The target is the RNA polymerase sigma-70 region 2 domain-containing protein.

Target sequence: MDRTDVGALVQSAVDGDAAAWKALVEGLSPLVWSVVRAHRLSDADAHEVYQTVWFRFAQHLGRIREPEKAGSWLASTARHECLKVLKSLRRTTPTDDPQVLDRVSEDRTPEQSFLDSEDAAAETERIRRVWQEFEELGDRCRQLLRVLMASPPPSYQEVSAALGIAVGSIGPLRQRCLRRLRARLDARGAL

Starting minibinder sequence: SFDFDKEKDVTSARIKRIKRRMEAAEKEGTVAGRAEYQILANELMQEQFMNNLFKDLAEYDRQQ

Co-folded model of the target and the binder:
Amino acid sequence: MDRTDVGALVQSAVDGDAAAWKALVEGLSPLVWSVVRAHRLSDADAHEVYQTVWFRFAQHLGRIREPEKAGSWLASTARHECLKVLKSLRRTTPTDDPQVLDRVSEDRTPEQSFLDSEDAAAETERIRRVWQEFEELGDRCRQLLRVLMASPPPSYQEVSAALGIAVGSIGPLRQRCLRRLRARLDARGAL
Amino acid sequence: SFDFDKEKDVTSARIKRIKRRMEAAEKEGTVAGRAEYQILANELMQEQFMNNLFKDLAEYDRQQ
């Protein structure tokens, strides 16, 4: 769905056309989901943000001065709602408080706990190193991979809408970013 | 070196454990249970990302 089609649908929806409203929601939902998924919310929070974004868009519909920019408005609103959730989560869930995190209990025998602790530490260290190398990628690769690796995975059409890149470019860009990450992991493993 | 199929399986197992702990935390119905649920929800999203990344890295390696 291009910007010209969006503008026409918005104008029709402002005039009360229910079919135009449905077409807007169906056509722009991939964009909204791509933005929401990039913020690494829980599935429940992501769904709530998605619904809130469309509710606010419906409230805003009669005040849109540039209907062809509705996609940008939806993306900006989705980011804002995601940040509200993340700020609220930090205040109501002291997950960054080391004292709270240290209270997690385990369901294991003493011998099982010892062996699992060493294996879990090794697993955690390998995964931590992959996170480190991922964070050292350039901004473009980090952004692309965060969207591509969402759960559930987006379609390339959804990725295209979210990132403003051609669908045909996503595969090659994905491969380039994976190659860069792989090369960084090889260099780190050699050290 | 990395065996990405093995790392995918590790993260798959971690995801299952996180989901079980989220169910238990939700059933508790307390402020502490709600706090643990949110911690686990964030961990789940991160673990799902890594699981998908390892799947892609494994496929990338097979194509080389």

All structures and changes in binding described here were predicted computationally, and none was confirmed by measurement.

## Round 1: Leu53Ala

Leu53Ala, in the binder's second helix, was predicted to destabilize the complex greatly and was dropped. Leucine had packed against target Met149 and Leu181, whereas alanine reached only Met149, and the pose shifted. The small methyl group probably left a hydrophobic site underfilled.

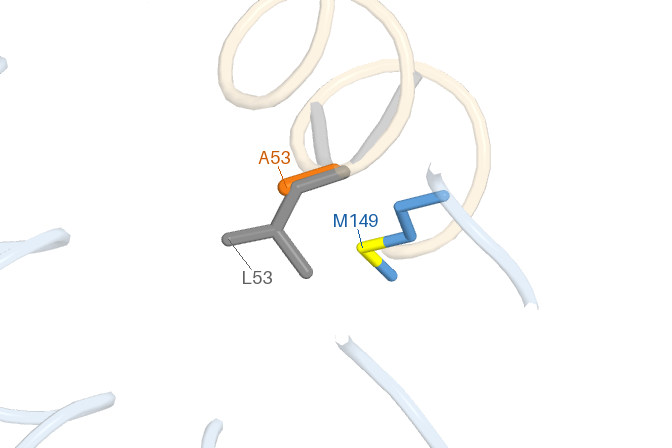
Leu53Ala near target Met149, with the old binder overlaid on the new pose (old side chain gray, new one orange, target residues blue). Dashes in these pictures mark polar contacts in a single prediction; only those that persist from model to model count as bonds in the text.

## Round 2: Phe4Tyr and Leu53Arg

With Phe4Tyr in the first helix and Leu53Arg in the second, predicted binding was far weaker, and neither was kept. Phe4 had rested against target Arg182 and Leu185, and Leu53 against Met149 and Leu181. The variant gave no reliable pose. Both replacements added polarity at largely nonpolar contacts, but this round could not separate their effects.

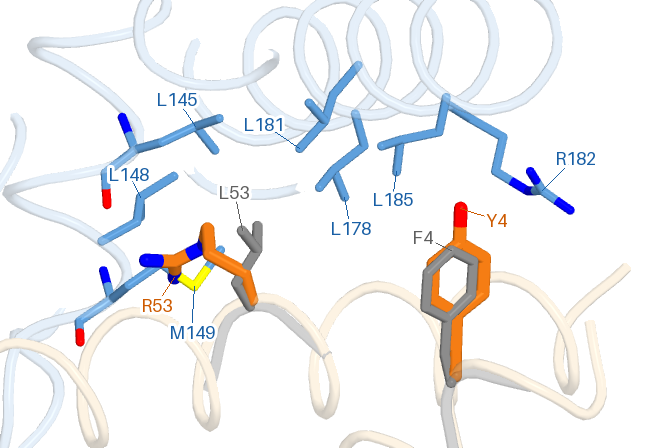
Leu53Arg and Phe4Tyr overlaid on the earlier pose, near target Met149, Leu181, Arg182 and Leu185.

## Round 3: Phe4Ile and Asp56Tyr

Phe4Ile with Asp56Tyr ranked lower and was discarded. Ile4 retained target Arg182 but lost Leu185. In the second helix, Tyr56 still lay against target Met149 and Leu178, but being uncharged, it could not reproduce the aspartate's salt bridge to Arg174. Binder Asn52 also lost its hydrogen bond to target Ser151. Either replacement could have been responsible.

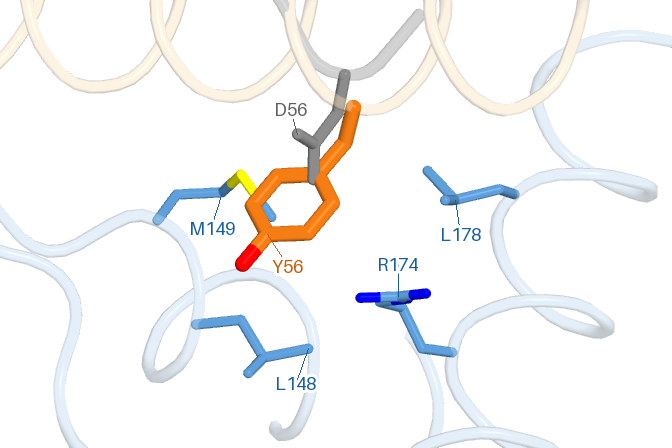
Asp56Tyr beside target Met149, Arg174 and Leu178.

## Round 4: Gln63Ser

Gln63Ser, near the binder's C-terminus, left predicted binding about the same and was not adopted. Both side chains only grazed target Gln175, so there was apparently little to lose.

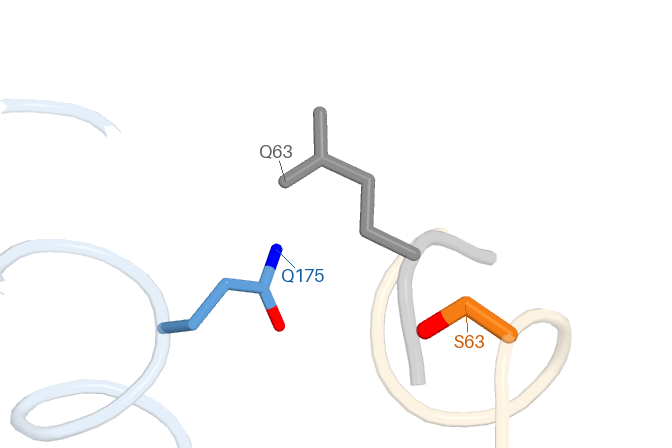
Gln63Ser beside target Gln175.

## Round 5: Arg14Lys and Arg21Gln

The first-helix replacements Arg14Lys and Arg21Gln were expected neither to help nor to hurt, and were set aside. Arg14 had hydrogen-bonded to target Thr124, while lysine merely brushed Glu123 and Ile127. Gln21 lost a faint contact with target Val104. Neither arginine appeared essential.

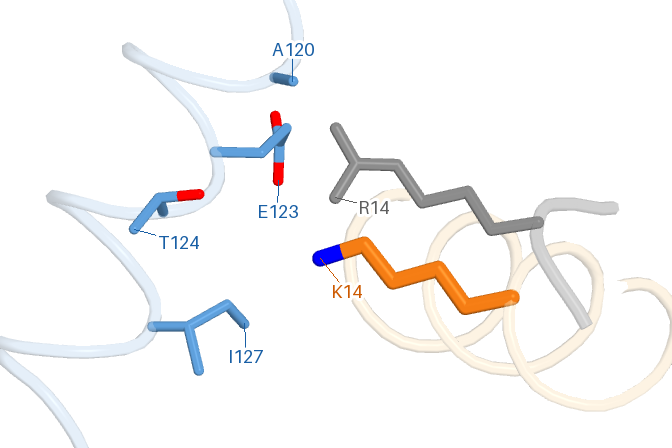
Arg14Lys near target Glu123, Thr124 and Ile127.

## Round 6: Thr11Ile

Thr11Ile, in the first helix, ranked level with the best design so far and was not kept. The larger, nonpolar isoleucine turned a marginal contact with target Ile127 into proper packing. Binder Met50 lost its own contact with Ile127, however, so the gain may have been only an exchange.

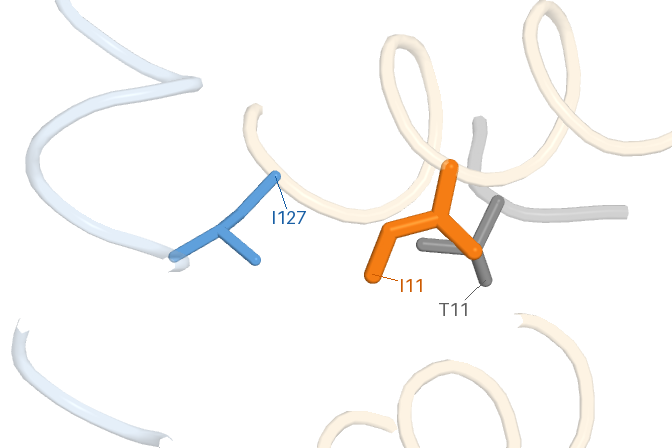
Thr11Ile beside target Ile127.

## Round 7: Phe4Leu and Phe54Tyr

Together, Phe4Leu and Phe54Tyr were predicted to destabilize the complex severely, and both were dropped. Leu4 lost target Leu185 and scarcely reached Arg182. In the second helix, Phe54 had packed against target Ile127 and Val130, but tyrosine held only Val130. Reduced packing at position 4, a hydroxyl on a nonpolar surface at position 54, or both could explain the result.

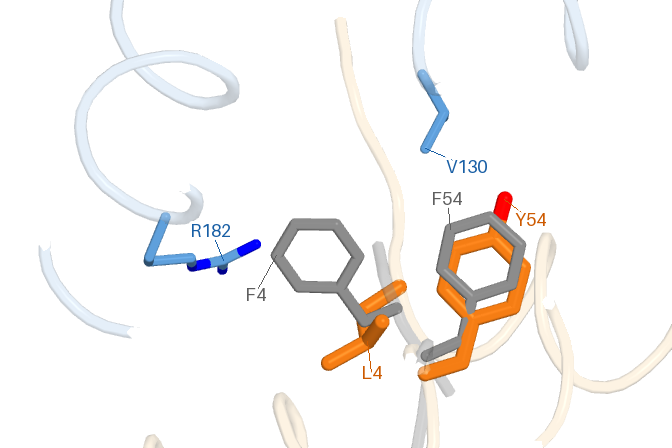
Phe54Tyr and Phe4Leu near target Val130 and Arg182, with the old binder overlaid on the new pose.

## Round 8: Leu53Arg

On its own, Leu53Arg ranked far lower and was rejected. No dependable pose emerged, so the arginine's contacts were unknown. A long, charged side chain probably could not be accommodated where leucine met target Met149 and Leu181. This replacement alone could have accounted for round 2, leaving the effect of Phe4Tyr unresolved.

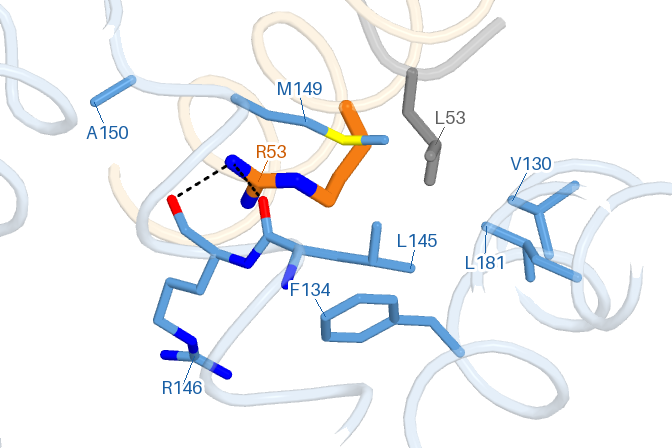
Leu53Arg near target Phe134, Met149 and Leu181.

## Round 9: Tyr60Glu

Predicted binding hardly moved with Tyr60Glu, late in the second helix, and tyrosine was retained. Its ring had packed against target Leu178, Arg179 and Arg182. Glutamate kept Leu178 and formed salt bridges with Arg174 and Arg179, while binder Leu57 lost target Leu181. Charge pairing on this basic patch seemed to offset the lost packing.

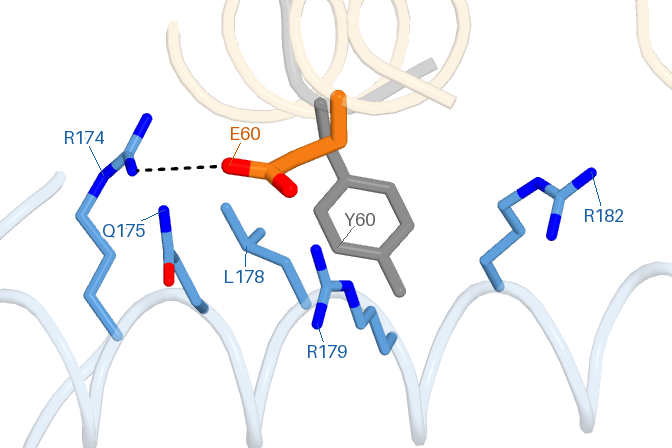
Tyr60Glu among target Arg174, Leu178, Arg179 and Arg182.

## Round 10: Glu7Met and Asp61Gly

Glu7Met with Asp61Gly made little difference to the ranking and was not carried forward. In the first helix, Met7 gave up a salt bridge to target Arg126 but packed against Arg126, Ile127 and Val130. In the second, Gly61 lost the salt bridge to target Arg182. Either those bridges contributed little or new packing compensated.

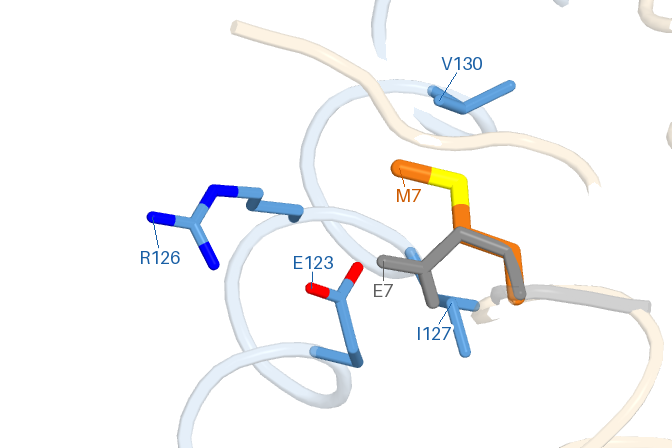
Glu7Met near target Arg126, Ile127 and Val130, with the old binder overlaid on the new pose.

## Round 11: Gln46Asn and Leu53Glu

The second-helix pair Gln46Asn and Leu53Glu was expected to hurt badly and was discarded. The variant could not be placed with confidence. Gln46 had only skimmed target Trp131, so a charge at the Met149 and Leu181 site was the likelier cause. That fitted the alanine and arginine results, although Leu53Glu was not tested alone.

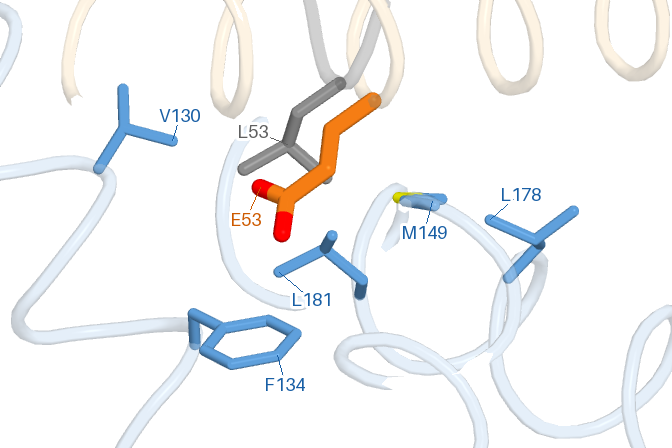
Leu53Glu near target Met149, Leu178 and Leu181.

## Round 12: Asn42Phe and Asn52Ile

Asn42Phe and Asn52Ile, both in the second helix, left predicted stability essentially unchanged and were not adopted. Phe42 reached target Arg37, where asparagine had made no lasting contact. Ile52 packed against target Met149 and Ser151 but could not replace the hydrogen bonds to Ser151 and the backbone of Met149 and Ala150. Added nonpolar contact may have balanced their loss.

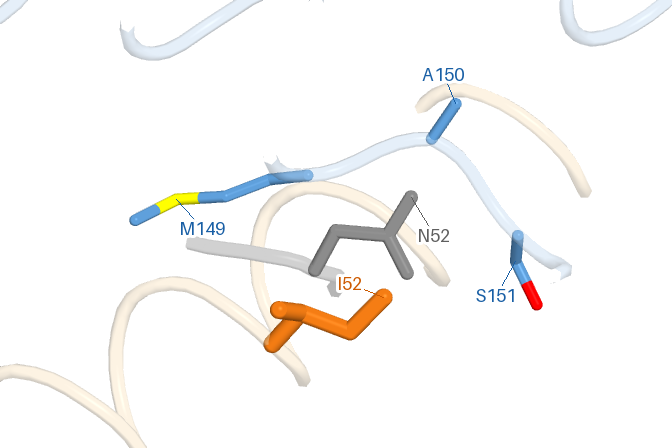
Asn52Ile beside target Met149, Ala150 and Ser151.

## Round 13: Met50Glu

Predicted binding was weaker with Met50Glu, in the second helix, so methionine stayed. It had packed against target Ile127, Val130 and Trp131. Glutamate kept only Trp131, gaining a hydrogen bond to it, and binder Phe4 moved from target Leu185 to Val130. The new bond probably could not repay the cost of placing a carboxylate on a hydrophobic patch.

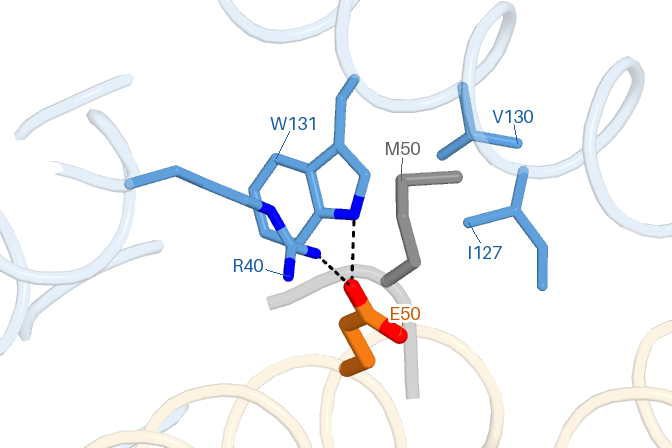
Met50Glu near target Ile127, Val130 and Trp131.

## Round 14: Phe2Trp

Phe2Trp, in the binder's N-terminal loop, was predicted to stabilize the complex, and the variant became the best design so far. Tryptophan preserved the contacts with target Arg126, Val130 and Leu185, extended to Gly189 and Ala190, and hydrogen-bonded to the Leu185 backbone. The gain plausibly came from the broader ring and its NH donor, which phenylalanine lacks.

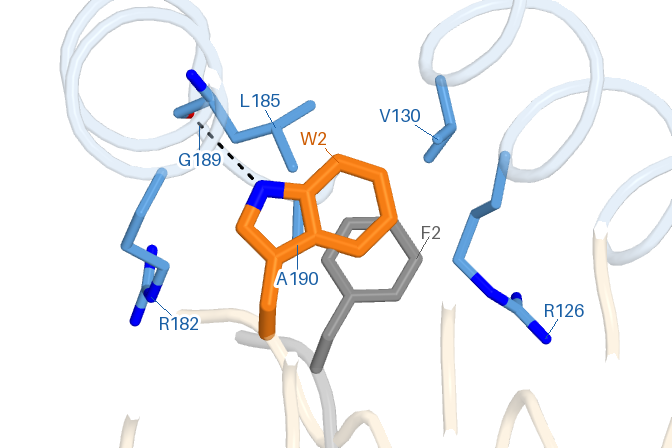
Phe2Trp among target Arg126, Val130, Leu185, Gly189 and Ala190.

## Round 15: Glu7Gln and Phe54Leu

Added to the Trp2 design, Glu7Gln and Phe54Leu ranked higher, and both were carried forward. Gln7 traded the salt bridge to target Arg126 for a hydrogen bond to Glu123, and packed against Arg126 and Ile127. Leu54 made only light contact with target Ile127 and Val130, less than phenylalanine had. As the pose shifted, binder Lys6 and Val10 gained target Glu123 and Phe114, respectively.

Removing a negative charge near Glu123 may have helped, or the smaller leucine may have let the first helix settle. Neither replacement was tested separately.

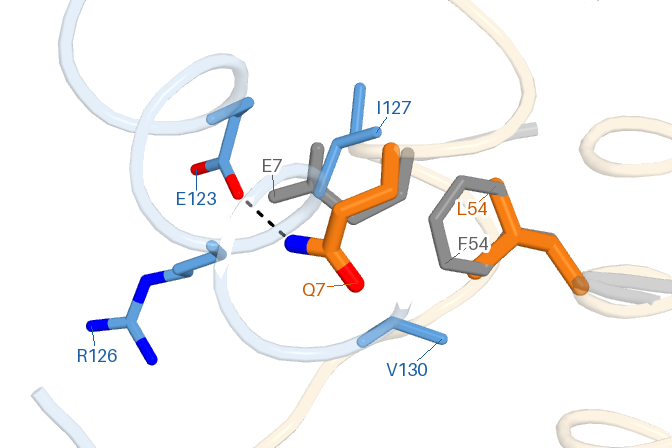
Glu7Gln and Phe54Leu near target Glu123, Arg126, Ile127 and Val130, with the old binder overlaid on the new pose.

## Round 16: Arg21Phe

Arg21Phe, in the first helix, ranked alongside the best design so far and was not kept. Arginine had brushed target Gln112, and phenylalanine brushed Arg103 instead. As in round 5, the position appeared peripheral.

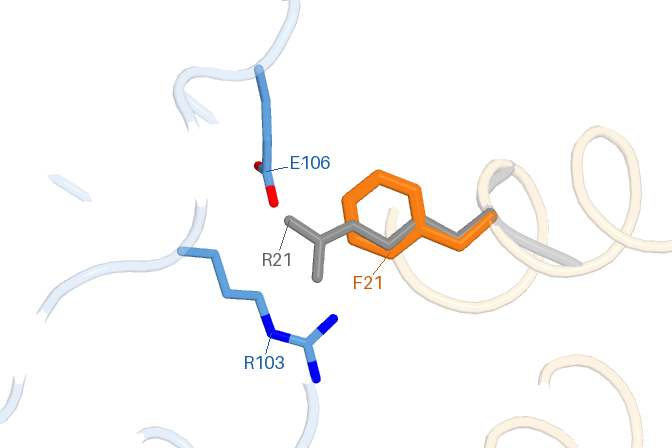
Arg21Phe near target Arg103 and Glu106, with the old binder overlaid on the new pose.

## Round 17: Leu40Tyr

No appreciable change in binding was predicted for Leu40Tyr, in the second helix, and leucine remained. Neither residue made sustained contact with the target, which probably explained the result.

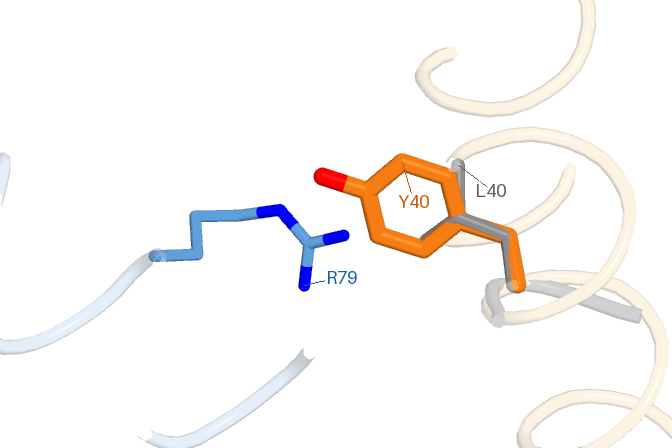
Leu40Tyr with target Arg79, the old binder overlaid on the new pose.

## The final design

The best design overall came from round 15 and carried Phe2Trp, Glu7Gln and Phe54Leu. It ranked far higher than the start, and its interface was modelled with confidence.

Final sequence: SWDFDKQKDVTSARIKRIKRRMEAAEKEGTVAGRAEYQILANELMQEQFMNNLLKDLAEYDRQQ

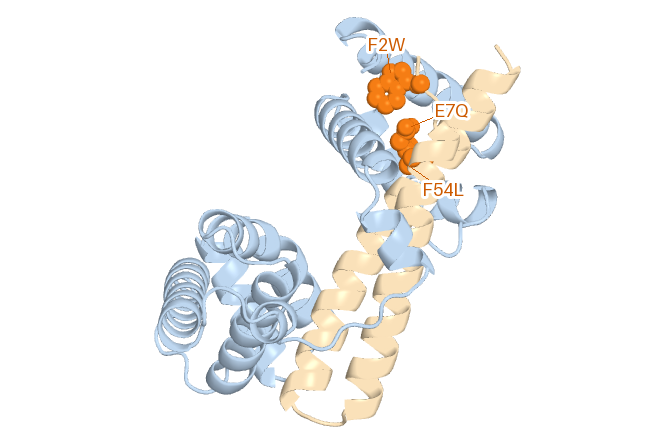
The final complex, with the target pale blue, the binder pale orange and the changed side chains as orange spheres.

## What the predictions favored

The predictions favored a hydrophobic core on the binder's second helix: Leu53 against target Met149 and Leu181, and Met50 against Val130 and Trp131. Shrinking position 53 and putting a charge at either position were the clearest things to avoid. Binder Phe49 (against target Trp131, Phe134, Arg146 and Met149) and Leu57 (against Leu178 and Leu181) completed this core but were never varied.

Near the N-terminus, a large aromatic residue was preferred at position 2, with tryptophan ahead of phenylalanine. Phe4, against target Arg182 and Leu185, looked worth keeping, as did Asp56, paired with Arg174. Every variant altering either ranked lower, though always with another replacement present. Neutral, polar Gln7 and aliphatic Leu54 were favored as a pair.

Around this core, binder position 60 accepted either an aromatic or an acidic side chain against the target's arginines, and positions 14, 52 and 61 tolerated losing polar contacts in paired replacements. Changes at the peripheral positions 21, 40 and 63 brought no predicted benefit.